User: The target is an Fe2OG dioxygenase domain-containing protein from Alphaproteobacteria.

Target sequence: MQHYGYVYDYRARQIRPDMYLGDLPGPFATLAERLVAERRFARLPDQVIVNDYLPGQGIAPHTDCIPCFGEIIASISLLSACEMEFLNTQSHNSRKSQLLEPRSLLTLSGPARFEWQHAIRPRRSDLVDGIRHQRSRRISLTFRTVIL

Starting nanobody, numbered sequentially along the chain: QVQLVETGGGLVQTGGSLRLSCKASGRTSNIAYLGWFRQAPGKERDFVAKITIGLDSPTYADSVKGRFTISRDNASNMVYLLMNNLKPEDTAVYYCAALTVTEIGIFETSVEIYWGQGTQVTVSS

Backbone model:
Amino acid sequence: MQHYGYVYDYRARQIRPDMYLGDLPGPFATLAERLVAERRFARLPDQVIVNDYLPGQGIAPHTDCIPCFGEIIASISLLSACEMEFLNTQSHNSRKSQLLEPRSLLTLSGPARFEWQHAIRPRRSDLVDGIRHQRSRRISLTFRTVIL
Amino acid sequence: QVQLVETGGGLVQTGGSLRLSCKASGRTSNIAYLGWFRQAPGKERDFVAKITIGLDSPTYADSVKGRFTISRDNASNMVYLLMNNLKPEDTAVYYCAALTVTEIGIFETSVEIYWGQGTQVTVSS
């Protein structure tokens, strides 16, 4: 995991002014500006998290820290497709799935941002509409706006 | 754990220059930035400058931009603050700081900040 703009303390679920790392690097700054220009964010994202996934790696169900980050989370998927699972925090039986294709943009807003958890199951392939998609190395770029 | 030792403080006249040095030792591989804060008598500790590891990207407080330059030597784990055109309001104890990021697992990141003992900088009229 690489942090740009701000470091986020996942253990403490906290962000402080002294966790600021500086401006986003050029390529990420350009993407952040495009996200605002395309009206995906109202405020410029000032943090990027880069995650590198191998087959069999996943993320447990979670919601990004609500007091730490703004109302919009955006994630760009690169290299390999991966299925993301969404679980409603108020209805334990409500589940949805979305295959995240390479070069796709996922935007979490409204209920998806605040009332659903997202997860990646730790498996080597995904069965979507009867077709098995083998996982390979996946890169994600997650854009957030820090609230101090 | 990270240990930080500052040197280079002292007494200087207004308009003068000093260079502060800080050596980082211990578990330095997880440092995200090295930097400098200062604390004047009766005031809180204020940010001065930092340099992000990897990108080597400096950030400065507005009050010191154009007068202070932060730099580092990766081989020696040294960080430097060159202070030019010093003013009486720069008088403070200067602290070296290291912010560390420990990756325990996926989404299991902890953040710690470490401080040196401080070095006095006094700028006389």

All structures and binding effects discussed here are computed rather than measured.

Compared with the starting design, does the version with F107G and T109S in CDR3 bind better?

Model: Yes, predicted binding improves. Phe107 lies against the target's Met1, Tyr10, Ile59 and His62, whereas glycine only grazes that area. Ser109 gives up threonine's packing on Tyr10, but keeps the backbone hydrogen bonds to Tyr10 and Arg11 and adds a bond to the Tyr8 backbone. Smaller residues may let the loop settle better, since the binder's Leu99, Val101 and Ile106 gain contacts, although Glu103 loses its bond to the target's His3. Both mutations carry forward.

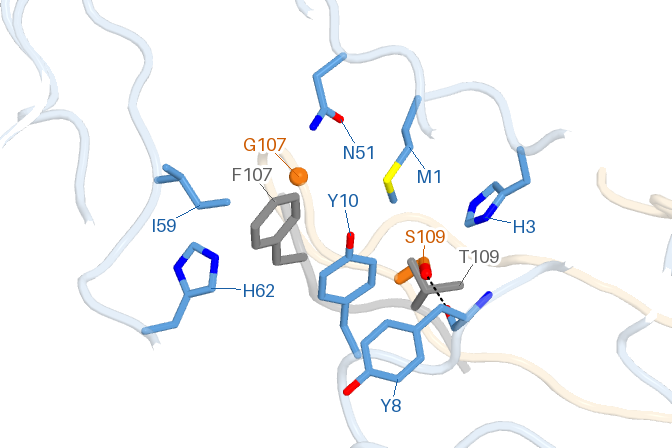
F107G and T109S near the target's Met1, Tyr8, Tyr10 and Ile59, with old side chains gray, new ones orange and target residues blue. Throughout, dashed lines are the polar contacts of just the one model drawn; a bond that most other predictions lack is treated as absent in the text.

User: Do I106L and V111K, both in CDR3, favor or disfavor binding?

Model: They strongly disfavor predicted binding, and no reliable pose emerges. In the best design so far, Ile106 rests on the target's Tyr53 and Gln57, while Val111 packs against Val7, Asp9 and Met19 and forms a backbone hydrogen bond with Asp9. A long, charged lysine probably suits that partly greasy site poorly, though the leucine could also contribute.

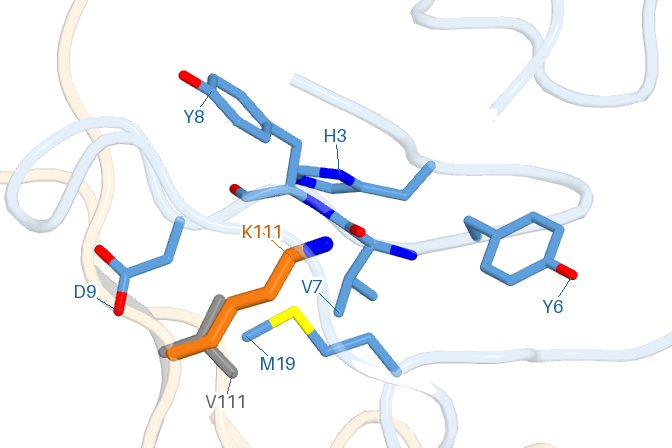
V111K laid onto the earlier design's pose, beside the target's Val7, Asp9 and Met19.

User: Would G54Q in CDR2 be worth keeping?

Model: Yes, modelled binding improves with it. Gly54 has no stable contact, whereas glutamine reaches the target's Tyr4, packing against it and forming a hydrogen bond. The neighboring binder residue Leu55 also gains contact with the target's Pro25. A side chain here seems to use surface that glycine leaves uncovered, and Gln54 carries forward.

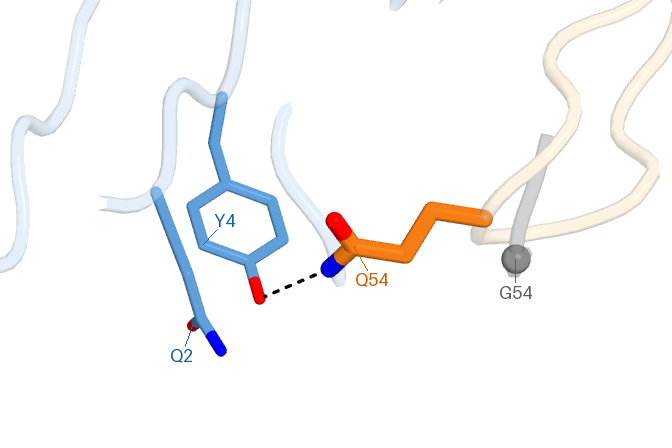
G54Q with the target's Gln2 and Tyr4.

User: Do I106D and S109A in CDR3 improve on the best design so far?

Model: No, predicted binding declines. Ile106 packs on the target's Asn51, Tyr53 and Gln57, but the short, charged aspartate only brushes Gly58 and Ile59. Alanine lacks the hydroxyl of Ser109, and the bonds to the Tyr8 and Arg11 backbones disappear, leaving the one to Tyr10. The binder's Glu103 also slips off the target's Met1. Either mutation could account for the decline.

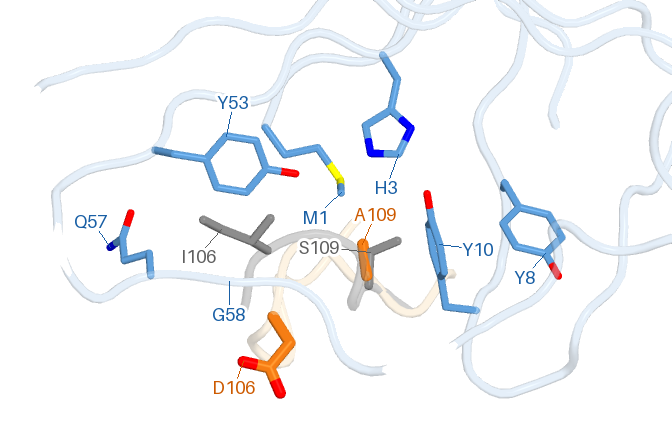
I106D and S109A with the target's Tyr8, Tyr10, Tyr53, Gln57 and Gly58.

User: What do G105H and S109D in CDR3 do for binding?

Model: They disfavor it heavily in the predictions. Gly105 skims the target's Met1, and histidine finds no lasting contact. Asp109 loses serine's bond to the Tyr8 backbone, but keeps the backbone bonds to Tyr10 and Arg11, packs on Met1 and His3, and hydrogen bonds to His3. These contacts don't explain so large a drop. Burying a charge may be costly, or the loop may need glycine's flexibility at 105.

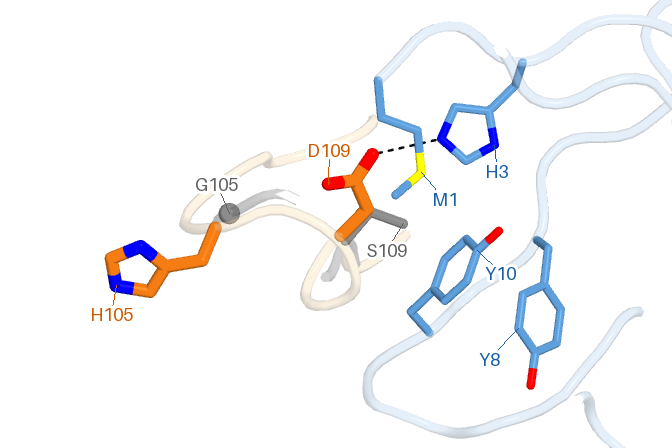
G105H and S109D with the target's Met1, His3, Tyr8 and Tyr10.

User: Is T100S in CDR3 worth adopting?

Model: Not especially; computed binding barely changes. Neither threonine nor serine makes steady contact with the target, so removing a methyl group here seems to matter little. Thr100 stays.

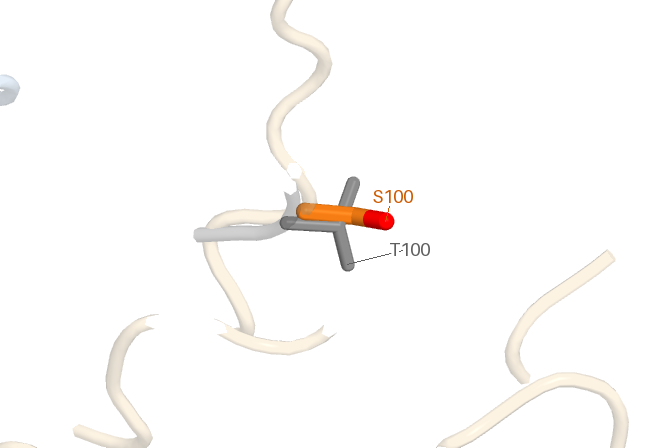
T100S, with no target residue close enough to be drawn.

User: Does the design with Y33F in CDR1 and L55E in CDR2 bind better than the best design so far?

Model: No, predicted binding falls sharply, and the complex cannot be placed with confidence. Tyr33 packs on the target's Asp18 and hydrogen bonds to its backbone, which phenylalanine's side chain cannot do without a hydroxyl. Leu55 lies against the rings of the target's Tyr4 and Pro25, a surface likely to suit a charged glutamate less well. Both are plausible causes.

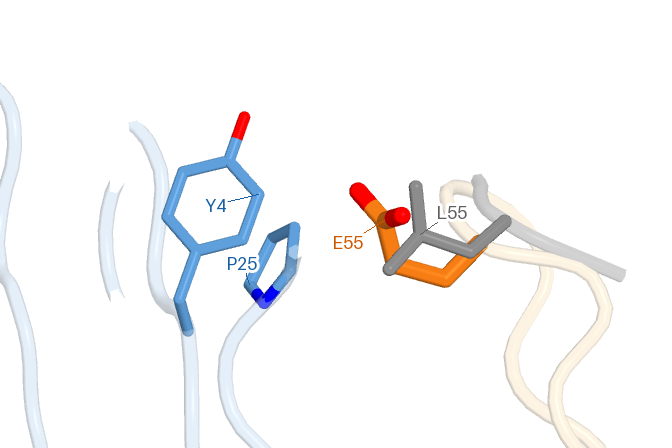
L55E with the target's Tyr4 and Pro25.

User: Are S110G and I113F in CDR3 favorable or unfavorable?

Model: They are predicted to be unfavorable. Ser110 packs on the target's Arg11, while glycine makes only glancing contact with Asp9 and Arg11. Phe113 rests on Asp18, as isoleucine does. The binder's Tyr33 and Ile106 gain some packing, but Val111 loses its backbone bond to the target's Asp9. A flexible glycine next door may loosen that stretch, though the bulkier phenylalanine could also disturb it.

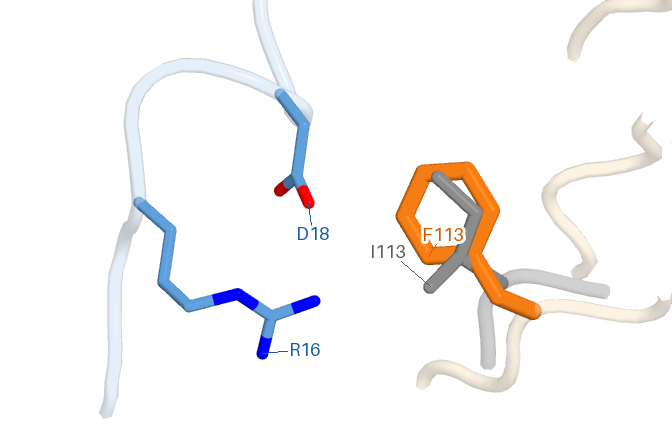
I113F with the target's Arg16 and Asp18.

User: Would Y33G in CDR1 and T59I in CDR2 be worth keeping?

Model: No, modelled binding declines with them. Glycine gives up both the hydrogen bond and the packing that Tyr33 makes with the target's Asp18. Thr59 sits at the fringe of Tyr20, Leu21 and Gly22, and isoleucine packs more fully on Tyr20. Elsewhere, CDR2 gains bonds to the target's Gly5 and Leu21 backbones, but Gln54 loses its bond to Tyr4, and Leu55 leaves Tyr4 and Pro25. Losing the binder's tyrosine is the likelier cause, though it isn't tested alone.

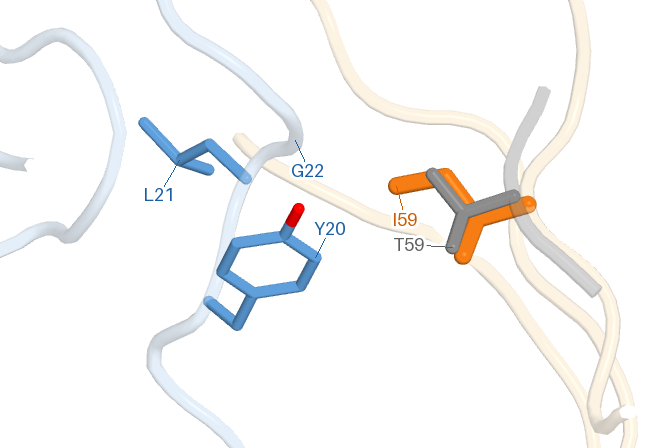
T59I with the target's Tyr20, Leu21 and Gly22.

User: Does binding improve with Y33L in CDR1 plus L99N and I113L in CDR3?

Model: No, it is predicted to be far weaker, with no dependable pose. Leucine cannot reproduce the side-chain bond from Tyr33 to the target's Asp18 backbone, and I113L reshapes another side chain resting on Asp18. Asparagine puts a polar amide where Leu99 meets the target's hydrophobic Val7 and Met19. The loss can't be assigned to any one mutation.

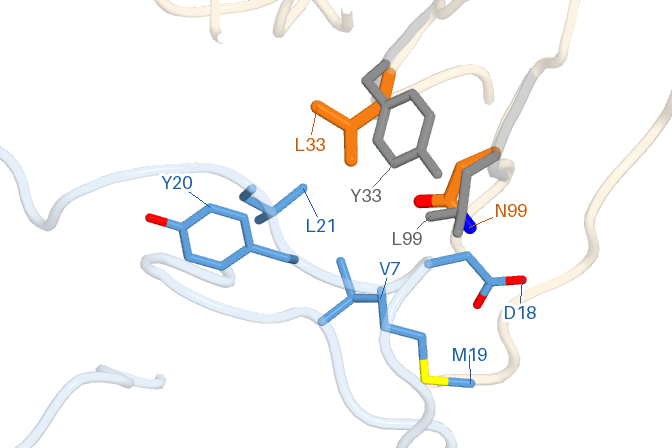
Y33L and L99N laid onto the earlier design's pose, near the target's Val7, Asp18 and Met19.

User: Do Q54L and T59V in CDR2, with S110Y in CDR3, favor or disfavor binding?

Model: They favor predicted binding. Leu54 gives up glutamine's hydrogen bond to the target's Tyr4 but still packs on it, suggesting that covering the ring is what matters. Val59 turns threonine's marginal contact into packing on Tyr20, using a similar shape without the hydroxyl. Tyr110 lies against Arg11, as serine does, and an aromatic ring can pair well with arginine's flat, charged end. All three carry forward, with their individual shares unknown.

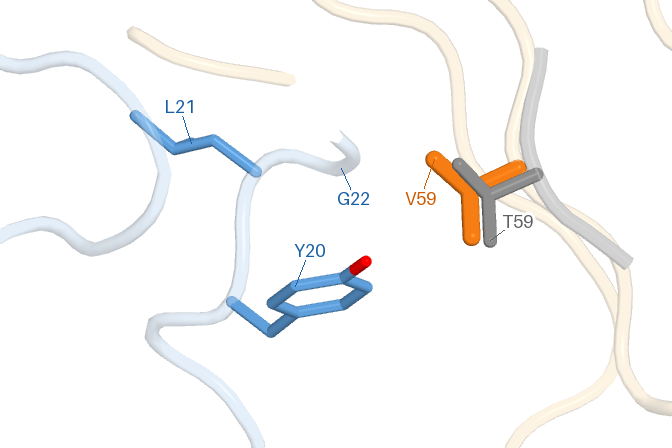
T59V with the target's Tyr20, Leu21 and Gly22.

User: Are V101M and I113Y in CDR3 worth adopting?

Model: No, computed binding drops steeply. Met101 packs on the target's His3 and Val7, just as valine does. Tyr113 keeps isoleucine's packing on Asp18 and adds a hydrogen bond to it, and the binder's Lys50 gains a bond to the Asp18 backbone. However, the binder's Tyr33 stops packing on Asp18, and Val111 loses the target's Met19. The larger side chains may crowd their neighbors, but the contacts only partly explain the size of the drop.

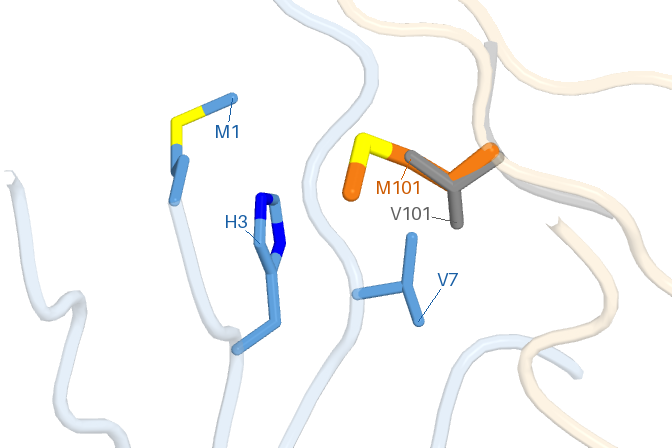
V101M with the target's Met1, His3 and Val7.

User: Against the best design so far, do E103Q and S109N in CDR3 improve binding?

Model: Yes, predicted binding improves. Gln103 loses glutamate's charge and its bond to the target's Met1 backbone, but still packs on Met1. In the preceding best design, Ser109 makes only backbone bonds, to Tyr10 and Arg11. Asn109 keeps the Arg11 bond, hydrogen bonds to His3 and the Tyr8 and Tyr10 backbones, and packs on Met1 and Tyr10, although the binder's Val101 loses touch with His3. Unlike the aspartate tried earlier, a neutral amide can both donate and accept hydrogen bonds, which may suit this site. Both mutations carry forward, and either may contribute.

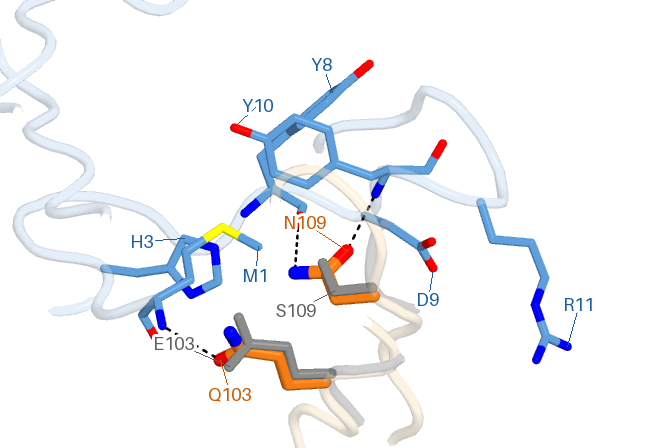
E103Q and S109N with the target's Met1, His3, Tyr8, Tyr10 and Arg11.

User: How do Y33F in CDR1, with G107S and V111I in CDR3, affect binding?

Model: They strongly disfavor it in the modelled complex, and the pose shifts. Phe33 lacks tyrosine's bond to the target's Asp18 backbone and only brushes Asp18 and Leu21. Ser107, like glycine, makes faint contacts around Met1, Tyr10 and Ile59. Ile111 keeps valine's contacts and adds Tyr8, but the binder's Leu99 loses the target's Met19. The missing hydroxyl at 33 is a suspect again, though extra bulk in CDR3 could also move the binder.

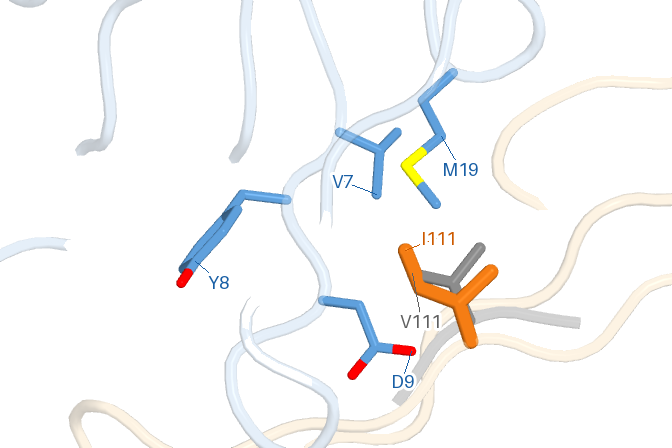
V111I with the target's Val7, Tyr8, Asp9 and Met19.

User: Would Y33Q in CDR1, L55K in CDR2 and L99N in CDR3 be worth keeping?

Model: No, predicted binding is much worse, and no trustworthy pose is found. Glutamine replaces the Tyr33 ring that rests on the target's Asp18, and may not reach the same backbone bond. Lysine brings charge to where Leu55 packs on Tyr4 and Pro25, and asparagine brings polarity to where Leu99 packs on Val7 and Met19. Any of these mismatches could contribute.

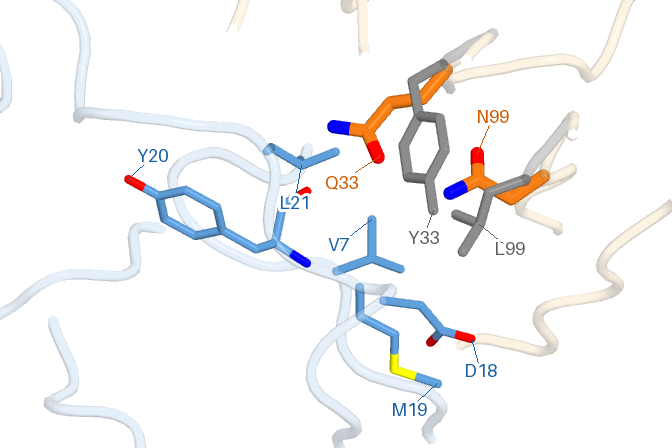
Y33Q and L99N laid onto the earlier design's pose, near the target's Val7, Asp18 and Met19.

User: Which design is best overall, and what does this target want from a binder?

Model: The best combines G54L, T59V, E103Q, F107G, T109N and S110Y. It is predicted to bind far better than the starting design, with a confidently modelled interface.

Final sequence: QVQLVETGGGLVQTGGSLRLSCKASGRTSNIAYLGWFRQAPGKERDFVAKITILLDSPVYADSVKGRFTISRDNASNMVYLLMNNLKPEDTAVYYCAALTVTQIGIGENYVEIYWGQGTQVTVSS

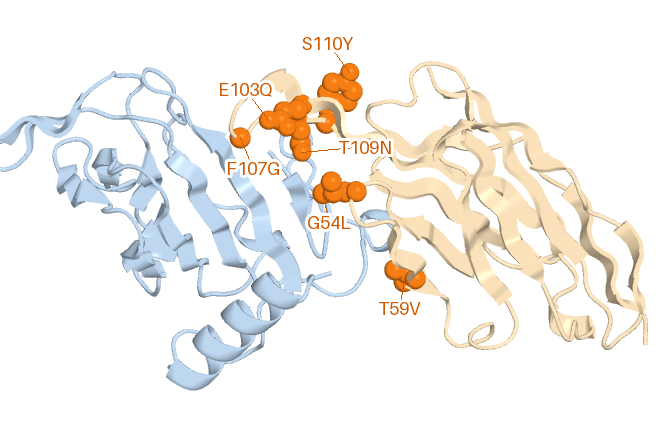
The whole final complex, with the target pale blue, the binder pale orange and side chains that differ from the start as orange spheres.

The predictions favor a binder that hydrogen bonds to the target's backbone and covers the nonpolar surfaces nearby. In CDR3, the neutral amide of Asn109 bonds to the target's His3 and the Tyr8 and Tyr10 backbones, while the main chain at 109 and 111 holds Arg11 and Asp9. The binder's Tyr33 and Lys50 add bonds to the target's Asp18 and Tyr20 backbones.

For packing, the predictions favor aliphatic side chains: Leu54 and Leu55 on the target's Tyr4, Val59 on Tyr20, Leu99, Val101 and Val111 around Val7 and Met19, Ile106 on Tyr53, and Ile113 on Asp18. The binder's Gln103 lies against Met1, Tyr110 lies against Arg11, and glycine at 107 may give the loop room.

They disfavor designs that replace the binder's Tyr33 or Gly105, add charge at 55, 106, 109 or 111, make 99 polar, put glycine at 110, or add bulk at 101, 111 or 113. Those mutations all come in combinations, so each warning about a single position remains an inference.